# Reading an antibody interface on a SAF domain

A tryptophan, with its broad indole ring, lies within an antibody's reach on the surface of our target, a SAF domain-containing protein from Micrococcales. Which side chains should the antibody offer to this ring and its neighbors? Every structure and outcome here is a computed prediction, with no measured affinity behind it.

The target: MHVGPTTSEAESQRLRRSLFVVKDVRAGEEITAENVRSIRPAGGLEPRYLDVVLGRTFAKDVERGTPLSWDLV

The starting antibody Fv: VH: QVQLVESGGNVVQPGRSLRLSCTASGFDFSRYFMHWVRQAPDKGLEWVAIIFPDPSVKFYADSVKGRFTISRDNSKDTLYLQMNSLRAEDTAVYYCAKSSGKRYARWVLAVWGQGTTVTVSS VL: DIQMTQSPSTLSASVGDRVTITCRASQSVFGHLAWYQQKPGKAPKLLIYKASNLHSGVPSRFSGSGSGTEFTLTISGLQPDDFATYYCQQNQRLFTFGQGTKVEIK

Backbone model:
């Protein structure tokens, strides 16, 4: 009996890229290609939104490793 | 040719509801941020709301939070504004607007409709 | 919330003049500022985005400058078509318009 995502679905999520905060940042700090990157796994914003968020600022303090979400930008 | 046409403006009493529509043509509607902006008679512009290409992502001006709902139907190329609990200060011309596809311009209001007039009075 | 204050509220000028409109933000918006022109009875038109970039079709007599909290729109050699109301708008944190600057014929 298997509960939750199948093994194939879990593997797909690990392979998909999404936007992550890759350095510790503070509220008001500019979003750049150095602190937000498209990396595995899924869970952040889709990579196509990178151009949309570059140059904006973080709405709050964010730790490295956090998936990017619209409430952070 | 890019075109936005608003409709649904009317004269209503305070406390009533009204739904505005904005029909889009000439571009791939599903790819763009869409906005509502209003302008009270003889006053300046006031941003009201934005909805993203992902329709679950929406933001509102404080003046309308909890009363107005922005939505879109990407299959019908139509933007909506549901306005509940209307107040006299909501009296305005309501414009819909389309973002640009250019980098650094995705957050600006590149194309505007002609506006639809909402009057809230006793 | 980021407040935007324009000055002056009204400006009287003659054809050929150089006019300058100022927009101040209550906190840094970096370069995330746009300018719009609106004529009576018409929808606004985008003039400038990202502080200094002219939108397609906008005459080169319009220019924008500034960053952080202070921005200017300059019209060099004012033309009859330029008598209108001008709005700045920040888009760093949501969206806020300034109160507008009406440019009138002297």
């Amino acid at each position: 009996m298997h509960v939750g995502p199948t093994t194939s679905e879990a593997e797909s999520q690990r392979l998909r890229r999404s936007l992550f905060v890759v350095k510790d940042v503070r509220a008001g700090e500019e979003i750049t290609a150095e602190n937000v990157r498209s990396i595995r796994p899924a869970g952040g914003l889709e990579p196509r939104y990178l151009d949309v968020v570059l140059g904006r600022t973080f709405a709050k303090d964010v730790e490295r490793g956090t998936p990017l979400s619209w409430d952070l930008v | 040719q890019v075109q936005l046409v608003e409709s649904g403006g009317n004269v209503v009493q305070p406390g009533r509801s009204l739904r505005l529509s904005c029909t889009a043509s000439g571009f791939d509607f599903s790819r763009y941020f869409m906005h509502w902006v209003r302008q009270a008679p003889d006053k300046g512009l006031e941003w009201v709301a934005i909805i993203f290409p992902d329709p679950s992502v929406k933001f509102y001006a404080d003046s309308v939070k909890g009363r107005f709902t922005i939505s879109r139907d990407n299959s019908k190329d139509t933007l909506y504004l549901q306005m509940n609990s209307l107040r006299a200060e909501d009296t305005a011309v309501y414009y819909c607007a389309k973002s640009s596809g250019k980098r650094y311009a995705r957050w600006v209001l590149a194309v505007w409709g002609q506006g639809t007039t909402v009057t809230v009075s006793s | 919330d980021i407040q935007m204050t324009q000055s002056p509220s009204t400006l009287s000028a003659s054809v050929g003049d150089r006019v300058t409109i100022t927009c101040r933000a209550s906190q840094s918006v970096f370069g995330h500022l746009a300018w719009y022109q609106q004529k009576p009875g018409k929808a606004p038109k985008l003039l400038i985005y990202k502080a200094s970039n002219l939108h397609s079709g906008v005459p080169s007599r319009f220019s924008g400058s500034g960053s952080g909290t202070e921005f200017t729109l300059t019209i060099s050699g004012l033309q009859p078509d330029d008598f209108a109301t001008y709005y700045c708008q920040q888009n760093q944190r949501l969206f806020t318009f300034g109160q507008g600057t009406k440019v009138e014929i002297k």

Numbering runs sequentially along each chain, without an antibody scheme. Antibody residues are marked heavy or light, and all others belong to the target.

At the start, heavy Phe52, Val57 and Phe59 gather around target Trp70. Heavy Phe33, Arg106 and Trp107 meet Val52, while the light chain reaches the strand carrying Arg56 and Thr57. Each design is made from, and compared with, the best so far: the incumbent.

## Heavy D54L and light F30L

What happens when leucine replaces both an acid and an aromatic ring? The calculation disfavors it. Heavy Asp54 in CDR-H2 originally grazes Tyr49, and light Phe30 in CDR-L1 rests on Thr57. The new design cannot be placed reliably on the target, so contacts cannot tell us which mutation is responsible.

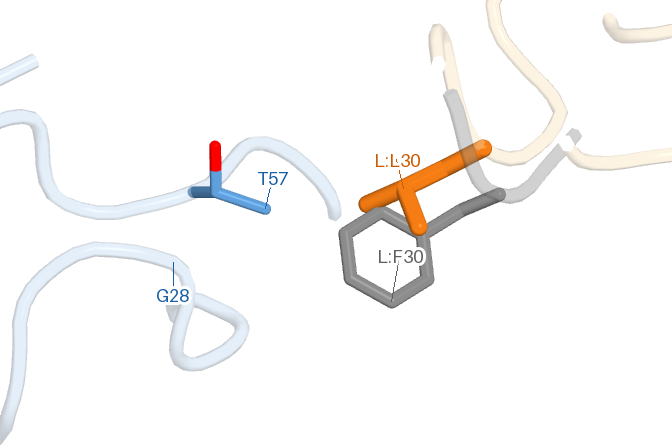
Light F30L near Gly28 and Thr57, with the old side chain gray, the new one orange and target residues blue. In every panel, a dashed line is a polar contact in that particular model; the text follows the consensus of the predictions, so the two can differ.

## Heavy S56K and light F30Y

Suppose that ring gains a hydroxyl while a CDR-H2 serine becomes lysine? By the model, this design is more likely to bind, and it becomes the incumbent. Light Tyr30 keeps Thr57 and also reaches Gly28, whose lack of a side chain lets a ring approach closely. Neither residue at heavy 56 holds a steady contact, so tyrosine is the likelier contributor, though the pair leaves this unproven.

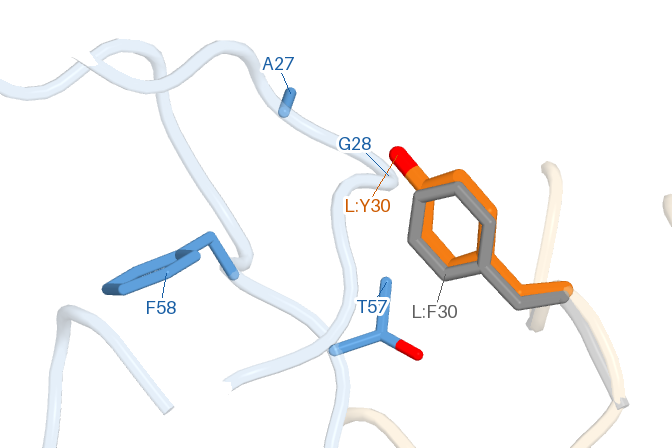
Light F30Y near Gly28 and Thr57, with the old binder overlaid on the new pose.

## Light Y30L

Can leucine stand in for that tyrosine? The mutation is disfavored by the calculation. Packing against Gly28 and Thr57 dwindles to a brush with Gly55 and Thr57. The pose shifts, adding hydrogen bonds elsewhere but taking heavy Tyr104 off Gly55 and light His32 off Arg56. A flat ring seems to suit these strands better than a branched chain.

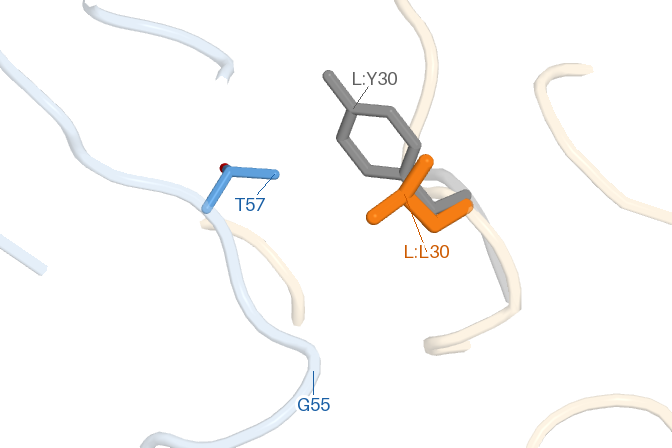
Light Y30L near Gly55 and Thr57, with the old binder overlaid on the new pose.

## Heavy P53F and light Q92R

How about a new ring in CDR-H2 and an arginine in CDR-L3? The calculation strongly favors the pair, and both are carried forward. Heavy Pro53 has no steady partner, whereas phenylalanine lies against Arg48, Tyr49 and Val52 on the helical part of the site.

Light Arg92 retains glutamine's backbone hydrogen bond to Arg56. It adds hydrogen bonds to the Thr57 side chain and the backbones of Thr57 and Val73, and leans on Ala59. Its reach and hydrogen-bond donors may offset the nearby positive charge of Arg56. Light Lys50 also gains a bond to the Gly55 backbone. Either mutation, or both, could drive the gain.

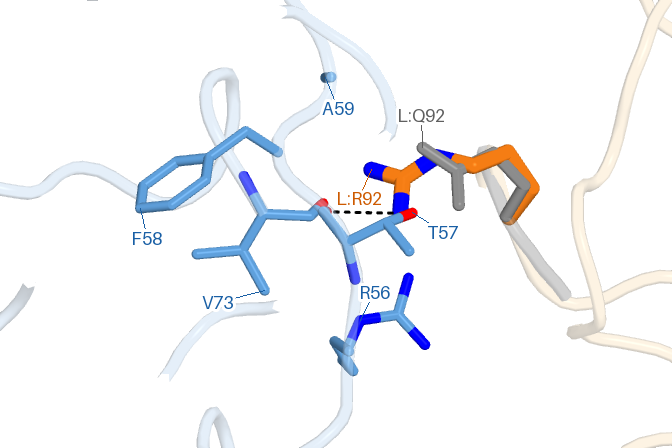
Light Q92R beside Arg56, Thr57, Ala59 and Val73.

## Heavy R106P

What does proline do in place of this CDR-H3 arginine? It makes binding less likely, by the model. Contact with Val52 survives, but the salt bridge to Asp51 goes, a plausible cause of the decline. Elsewhere, heavy Phe53 loses Arg48 and heavy Tyr104 picks up Leu54.

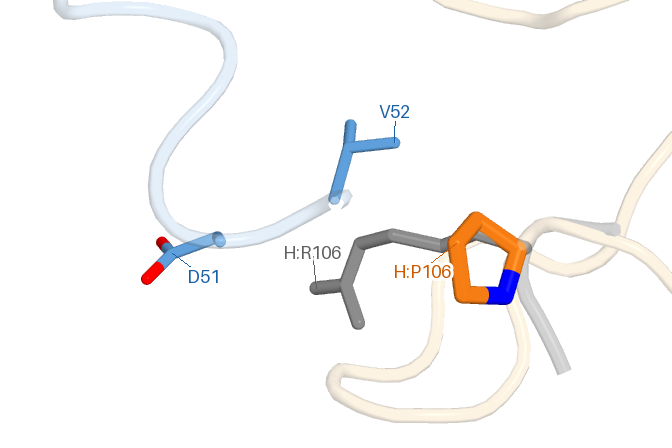
Heavy R106P beside Asp51 and Val52.

## Heavy D28T

Does removing a negative charge from CDR-H1 matter? The calculation is essentially indifferent, and the incumbent stays. Neither aspartate nor threonine steadily touches the target, which fits the result.

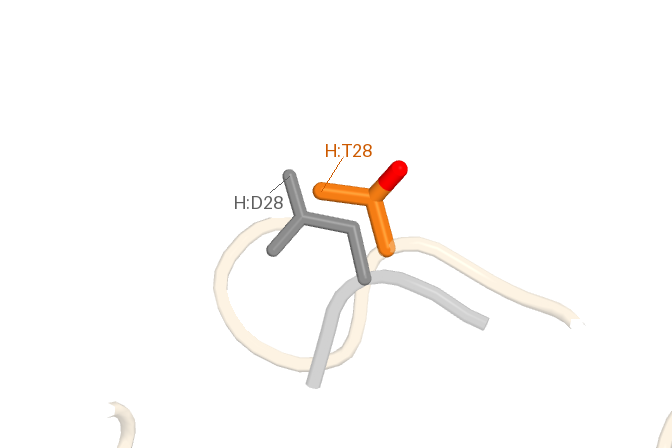
Heavy D28T, with no target residue near enough to draw.

## Light Y30S and R92Y

What if CDR-L1 gives up a tyrosine and CDR-L3 gains one? This design is far less likely to bind, by the model. Light Ser30 loses Gly28 and only skims Thr57. Light Tyr92 keeps the backbone bond to Arg56 but none of arginine's contacts with Thr57, Ala59 or Val73. Both losses probably count.

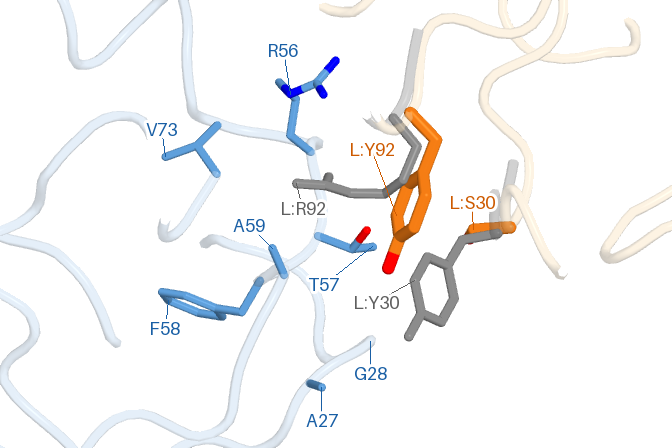
Light R92Y and Y30S near Gly28, Arg56, Thr57, Ala59 and Val73.

## Heavy F33N

How does a small amide fare in place of this CDR-H1 ring? It is strongly disfavored by the calculation. Heavy Phe33 sits against Tyr49 and Val52, while asparagine holds neither. The antibody shifts, pulling heavy Phe52 from Trp70 and heavy Phe53 from Arg48 and Tyr49. New contacts, including a salt bridge from heavy Asp54 to Arg48, apparently fail to compensate. A polar group may sit poorly in this hydrophobic neighborhood.

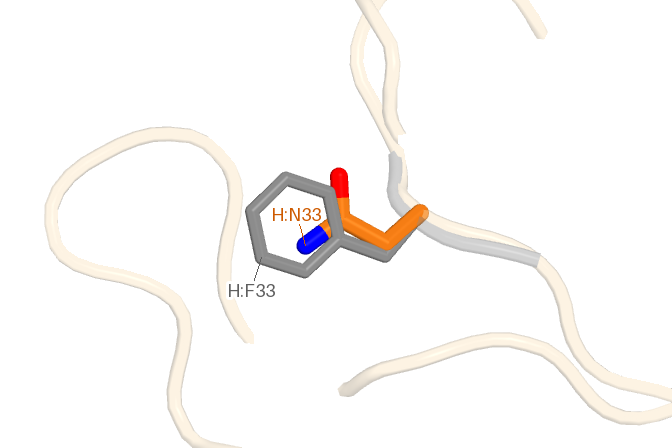
Heavy F33N, with the old binder overlaid on the new pose and no target residue near enough to draw.

## Heavy F33I

And isoleucine at the same position? The calculation favors it, giving a new incumbent. Isoleucine gives up Tyr49 and only grazes Val52, so its own contacts do not explain the gain, although heavy Trp107 now reaches Val73. Perhaps a smaller residue that remains hydrophobic lets its neighbors settle better.

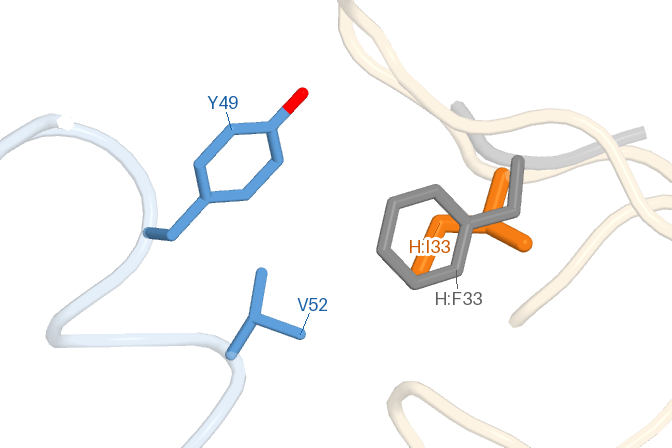
Heavy F33I near Tyr49 and Val52.

## Heavy A105Q

What follows when a CDR-H3 alanine grows into glutamine? Binding becomes much less likely, by the model. Neither residue has a steady target contact, yet the pose moves. Heavy Phe52 trades Tyr49 and Trp70 for Val52, and heavy Phe53 trades Tyr49 for Asp51. The effect looks indirect, possibly through the shape of the loop.

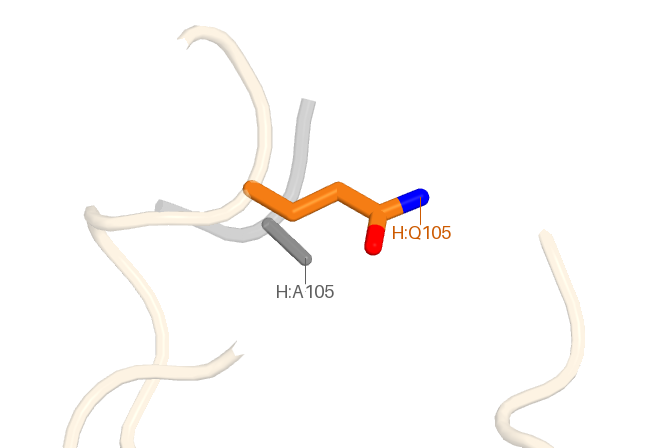
Heavy A105Q, with the old binder overlaid on the new pose and no target residue within drawing range.

## Heavy R106P and light N91E

How does the CDR-H3 proline fare alongside an acid in CDR-L3? The calculation strongly disfavors the combination. Proline again forfeits the Asp51 salt bridge. Light Glu91 keeps asparagine's backbone bond to Arg56, so any cost of the added charge is not visible in these contacts.

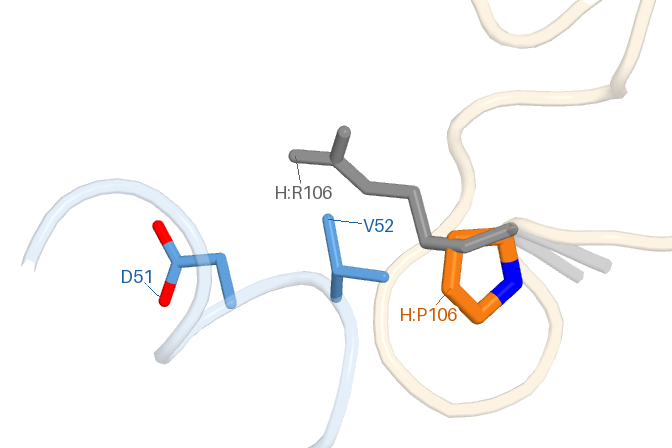
Heavy R106P next to Asp51 and Val52.

## Heavy F52L and L109I

Are two hydrophobic swaps tolerated? By the model, the design is less likely to bind. Heavy Leu52 still meets Tyr49 and Trp70, though perhaps less snugly than a ring does. Heavy 109 in CDR-H3 has no steady target contact in either form. Heavy Trp107 loses Val73 as heavy Tyr104 gains Leu54, and neither mutation can be singled out.

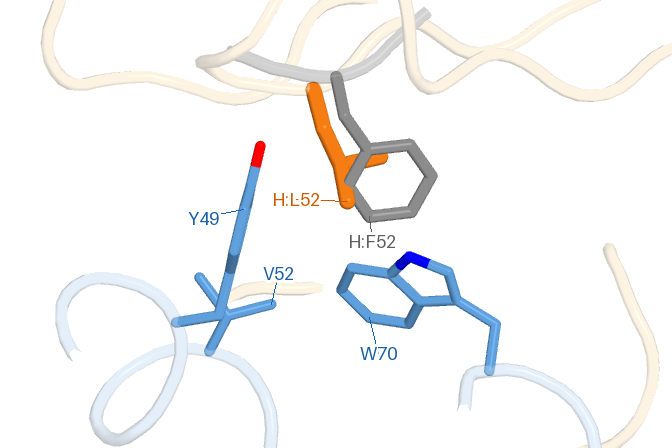
Heavy F52L beside Tyr49, Val52 and Trp70.

## Heavy F52L and R106P

What if that CDR-H2 leucine accompanies the proline instead? The pair is heavily disfavored by the calculation. Leucine keeps Tyr49 and Trp70, but proline loses Asp51 and heavy Trp107 leaves Val73. Salt bridges appear from heavy Arg103 to Asp51 and from light Lys50 to Glu30, suggesting that charge pairs elsewhere need not replace the original arrangement.

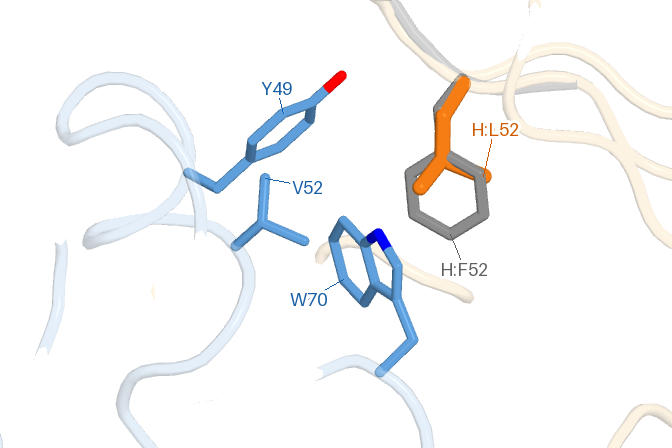
Heavy F52L with Tyr49, Val52 and Trp70.

## Heavy R106P and A110G

Suppose CDR-H3 receives a flexible glycine along with the rigid proline? The model makes this design less likely to bind. Neither residue at heavy 110 engages the target steadily, while the Asp51 salt bridge and the contact between heavy Trp107 and Val73 both disappear.

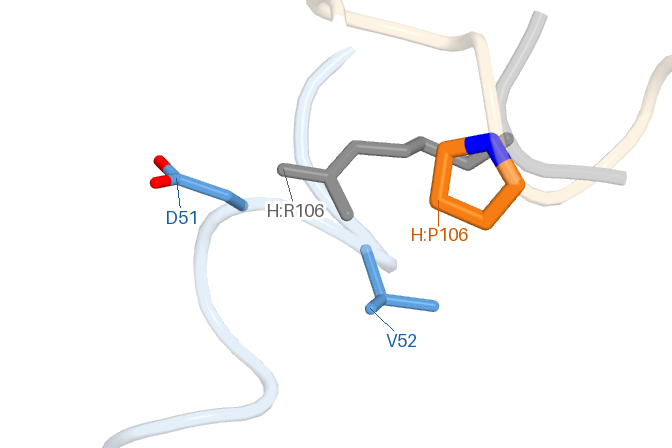
Heavy R106P near Asp51 and Val52.

## Heavy R106P on the heavy Ile33 background

Does proline alone behave differently now that the incumbent carries heavy Ile33? It is still disfavored by the calculation. It keeps Val52 and loses Asp51, and heavy Trp107 slips off Val73. The decline is milder than with light N91E or heavy F52L added, which suggests that each of those carries its own cost alongside proline.

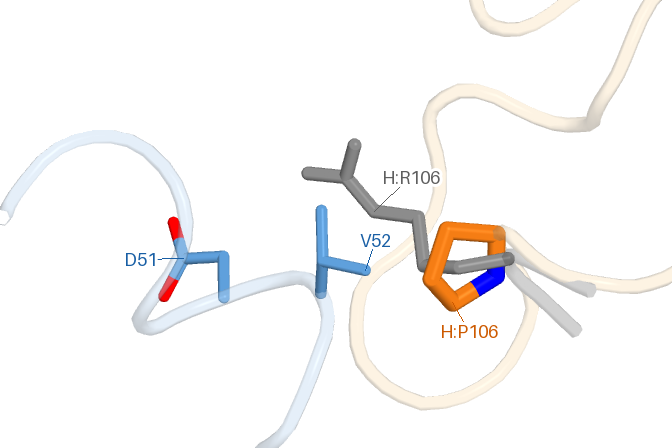
Heavy R106P with Asp51 and Val52.

## Heavy F59L and light N91E

What about trimming another CDR-H2 ring, together with the CDR-L3 acid? Binding is less likely, by the model. Heavy Phe59 rests on Trp70, and leucine fails to hold that contact. Light Glu91 preserves the backbone bond to Arg56, but hydrogen bonds from heavy Asp54 to Tyr49 and from light Arg92 to the Thr57 backbone vanish. The cost may be shared.

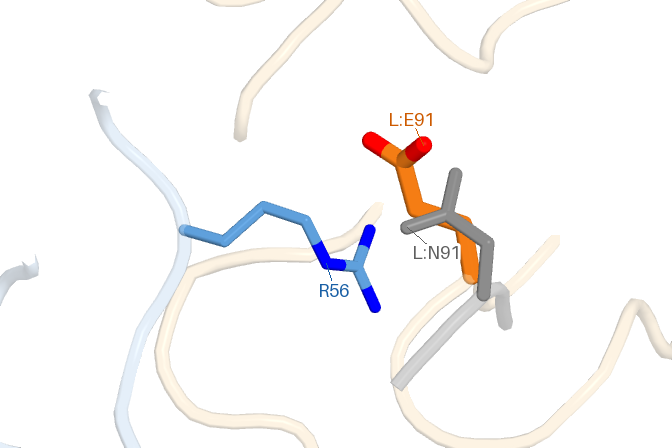
Light N91E beside Arg56.

## Heavy D54Y and R106D

What if CDR-H2 loses an acid and CDR-H3 gains one? The calculation disfavors the exchange. Heavy Tyr54 removes a negative charge near Glu46, lies against Glu46 and Arg48, and keeps the backbone bond to Tyr49. Heavy Asp106 leaves Asp51 and Val52 to pair with Arg56. Despite further backbone bonds to Tyr49 from heavy Phe53 and Pro55, one or both mutations seem to cost more than they bring.

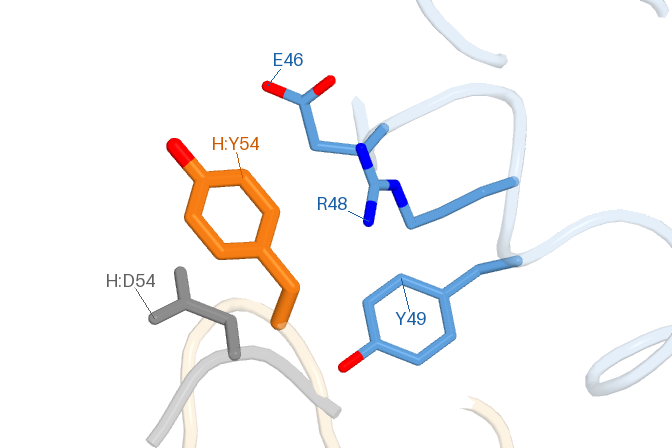
Heavy D54Y beside Glu46, Arg48 and Tyr49.

## Heavy D54L

How does leucine alone fare in place of that aspartate? By the model, it is far less likely to bind. The like-charge pairing with Glu46 is gone, the backbone bond to Tyr49 remains, and leucine contacts Glu46, Arg48 and Tyr49. These changes do not explain the result. Aspartate may support the loop's shape or suit the polar surroundings better.

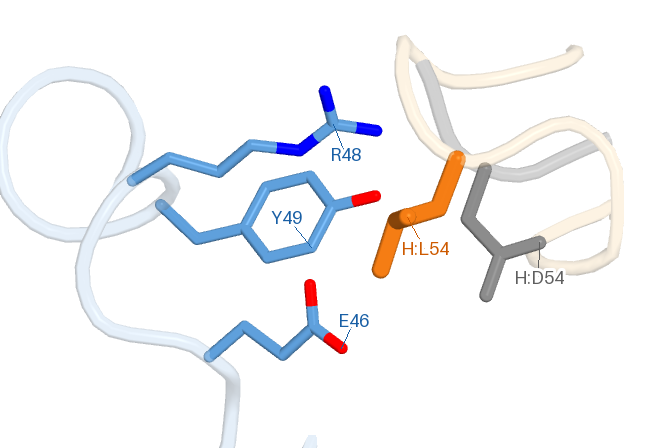
Heavy D54L beside Glu46, Arg48 and Tyr49.

## What the target asks of a binder

The best design carries heavy F33I, P53F and S56K with light F30Y and Q92R. The calculation strongly favors it over the start, with moderate confidence in its predicted interface.

Its sequence: VH: QVQLVESGGNVVQPGRSLRLSCTASGFDFSRYIMHWVRQAPDKGLEWVAIIFFDPKVKFYADSVKGRFTISRDNSKDTLYLQMNSLRAEDTAVYYCAKSSGKRYARWVLAVWGQGTTVTVSS VL: DIQMTQSPSTLSASVGDRVTITCRASQSVYGHLAWYQQKPGKAPKLLIYKASNLHSGVPSRFSGSGSGTEFTLTISGLQPDDFATYYCQQNRRLFTFGQGTKVEIK

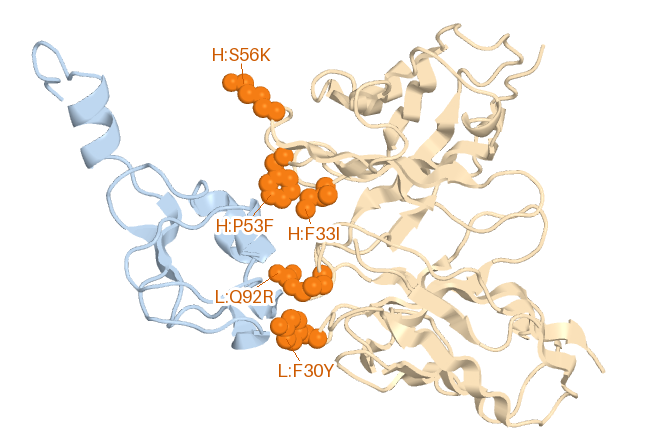
The whole final complex, with the target pale blue, the binder pale orange and side chains that differ from the start as orange spheres.

On the helical side, the predictions favor aromatic rings at heavy 52, 53 and 59, covering Tyr49, Val52 and Trp70. Heavy Trp107, never varied, spans Val52, Arg56, Trp70 and Val73. Arginine is preferred at heavy 106, where it pairs with Asp51. Along the strands, the favored designs place tyrosine at light 30 over Gly28 and Thr57, and arginine at light 92 to hydrogen-bond with the target's backbone.

Around these contacts, the predictions favor a hydrophobic residue at heavy 33, with isoleucine the best tried, along with alanine at heavy 105, aspartate at heavy 54 and probably asparagine at light 91. They argue against trimming the rings at light 30 or heavy 52 and 59, giving up the salt bridge at heavy 106, or replacing heavy Asp54 merely because a like charge lies nearby.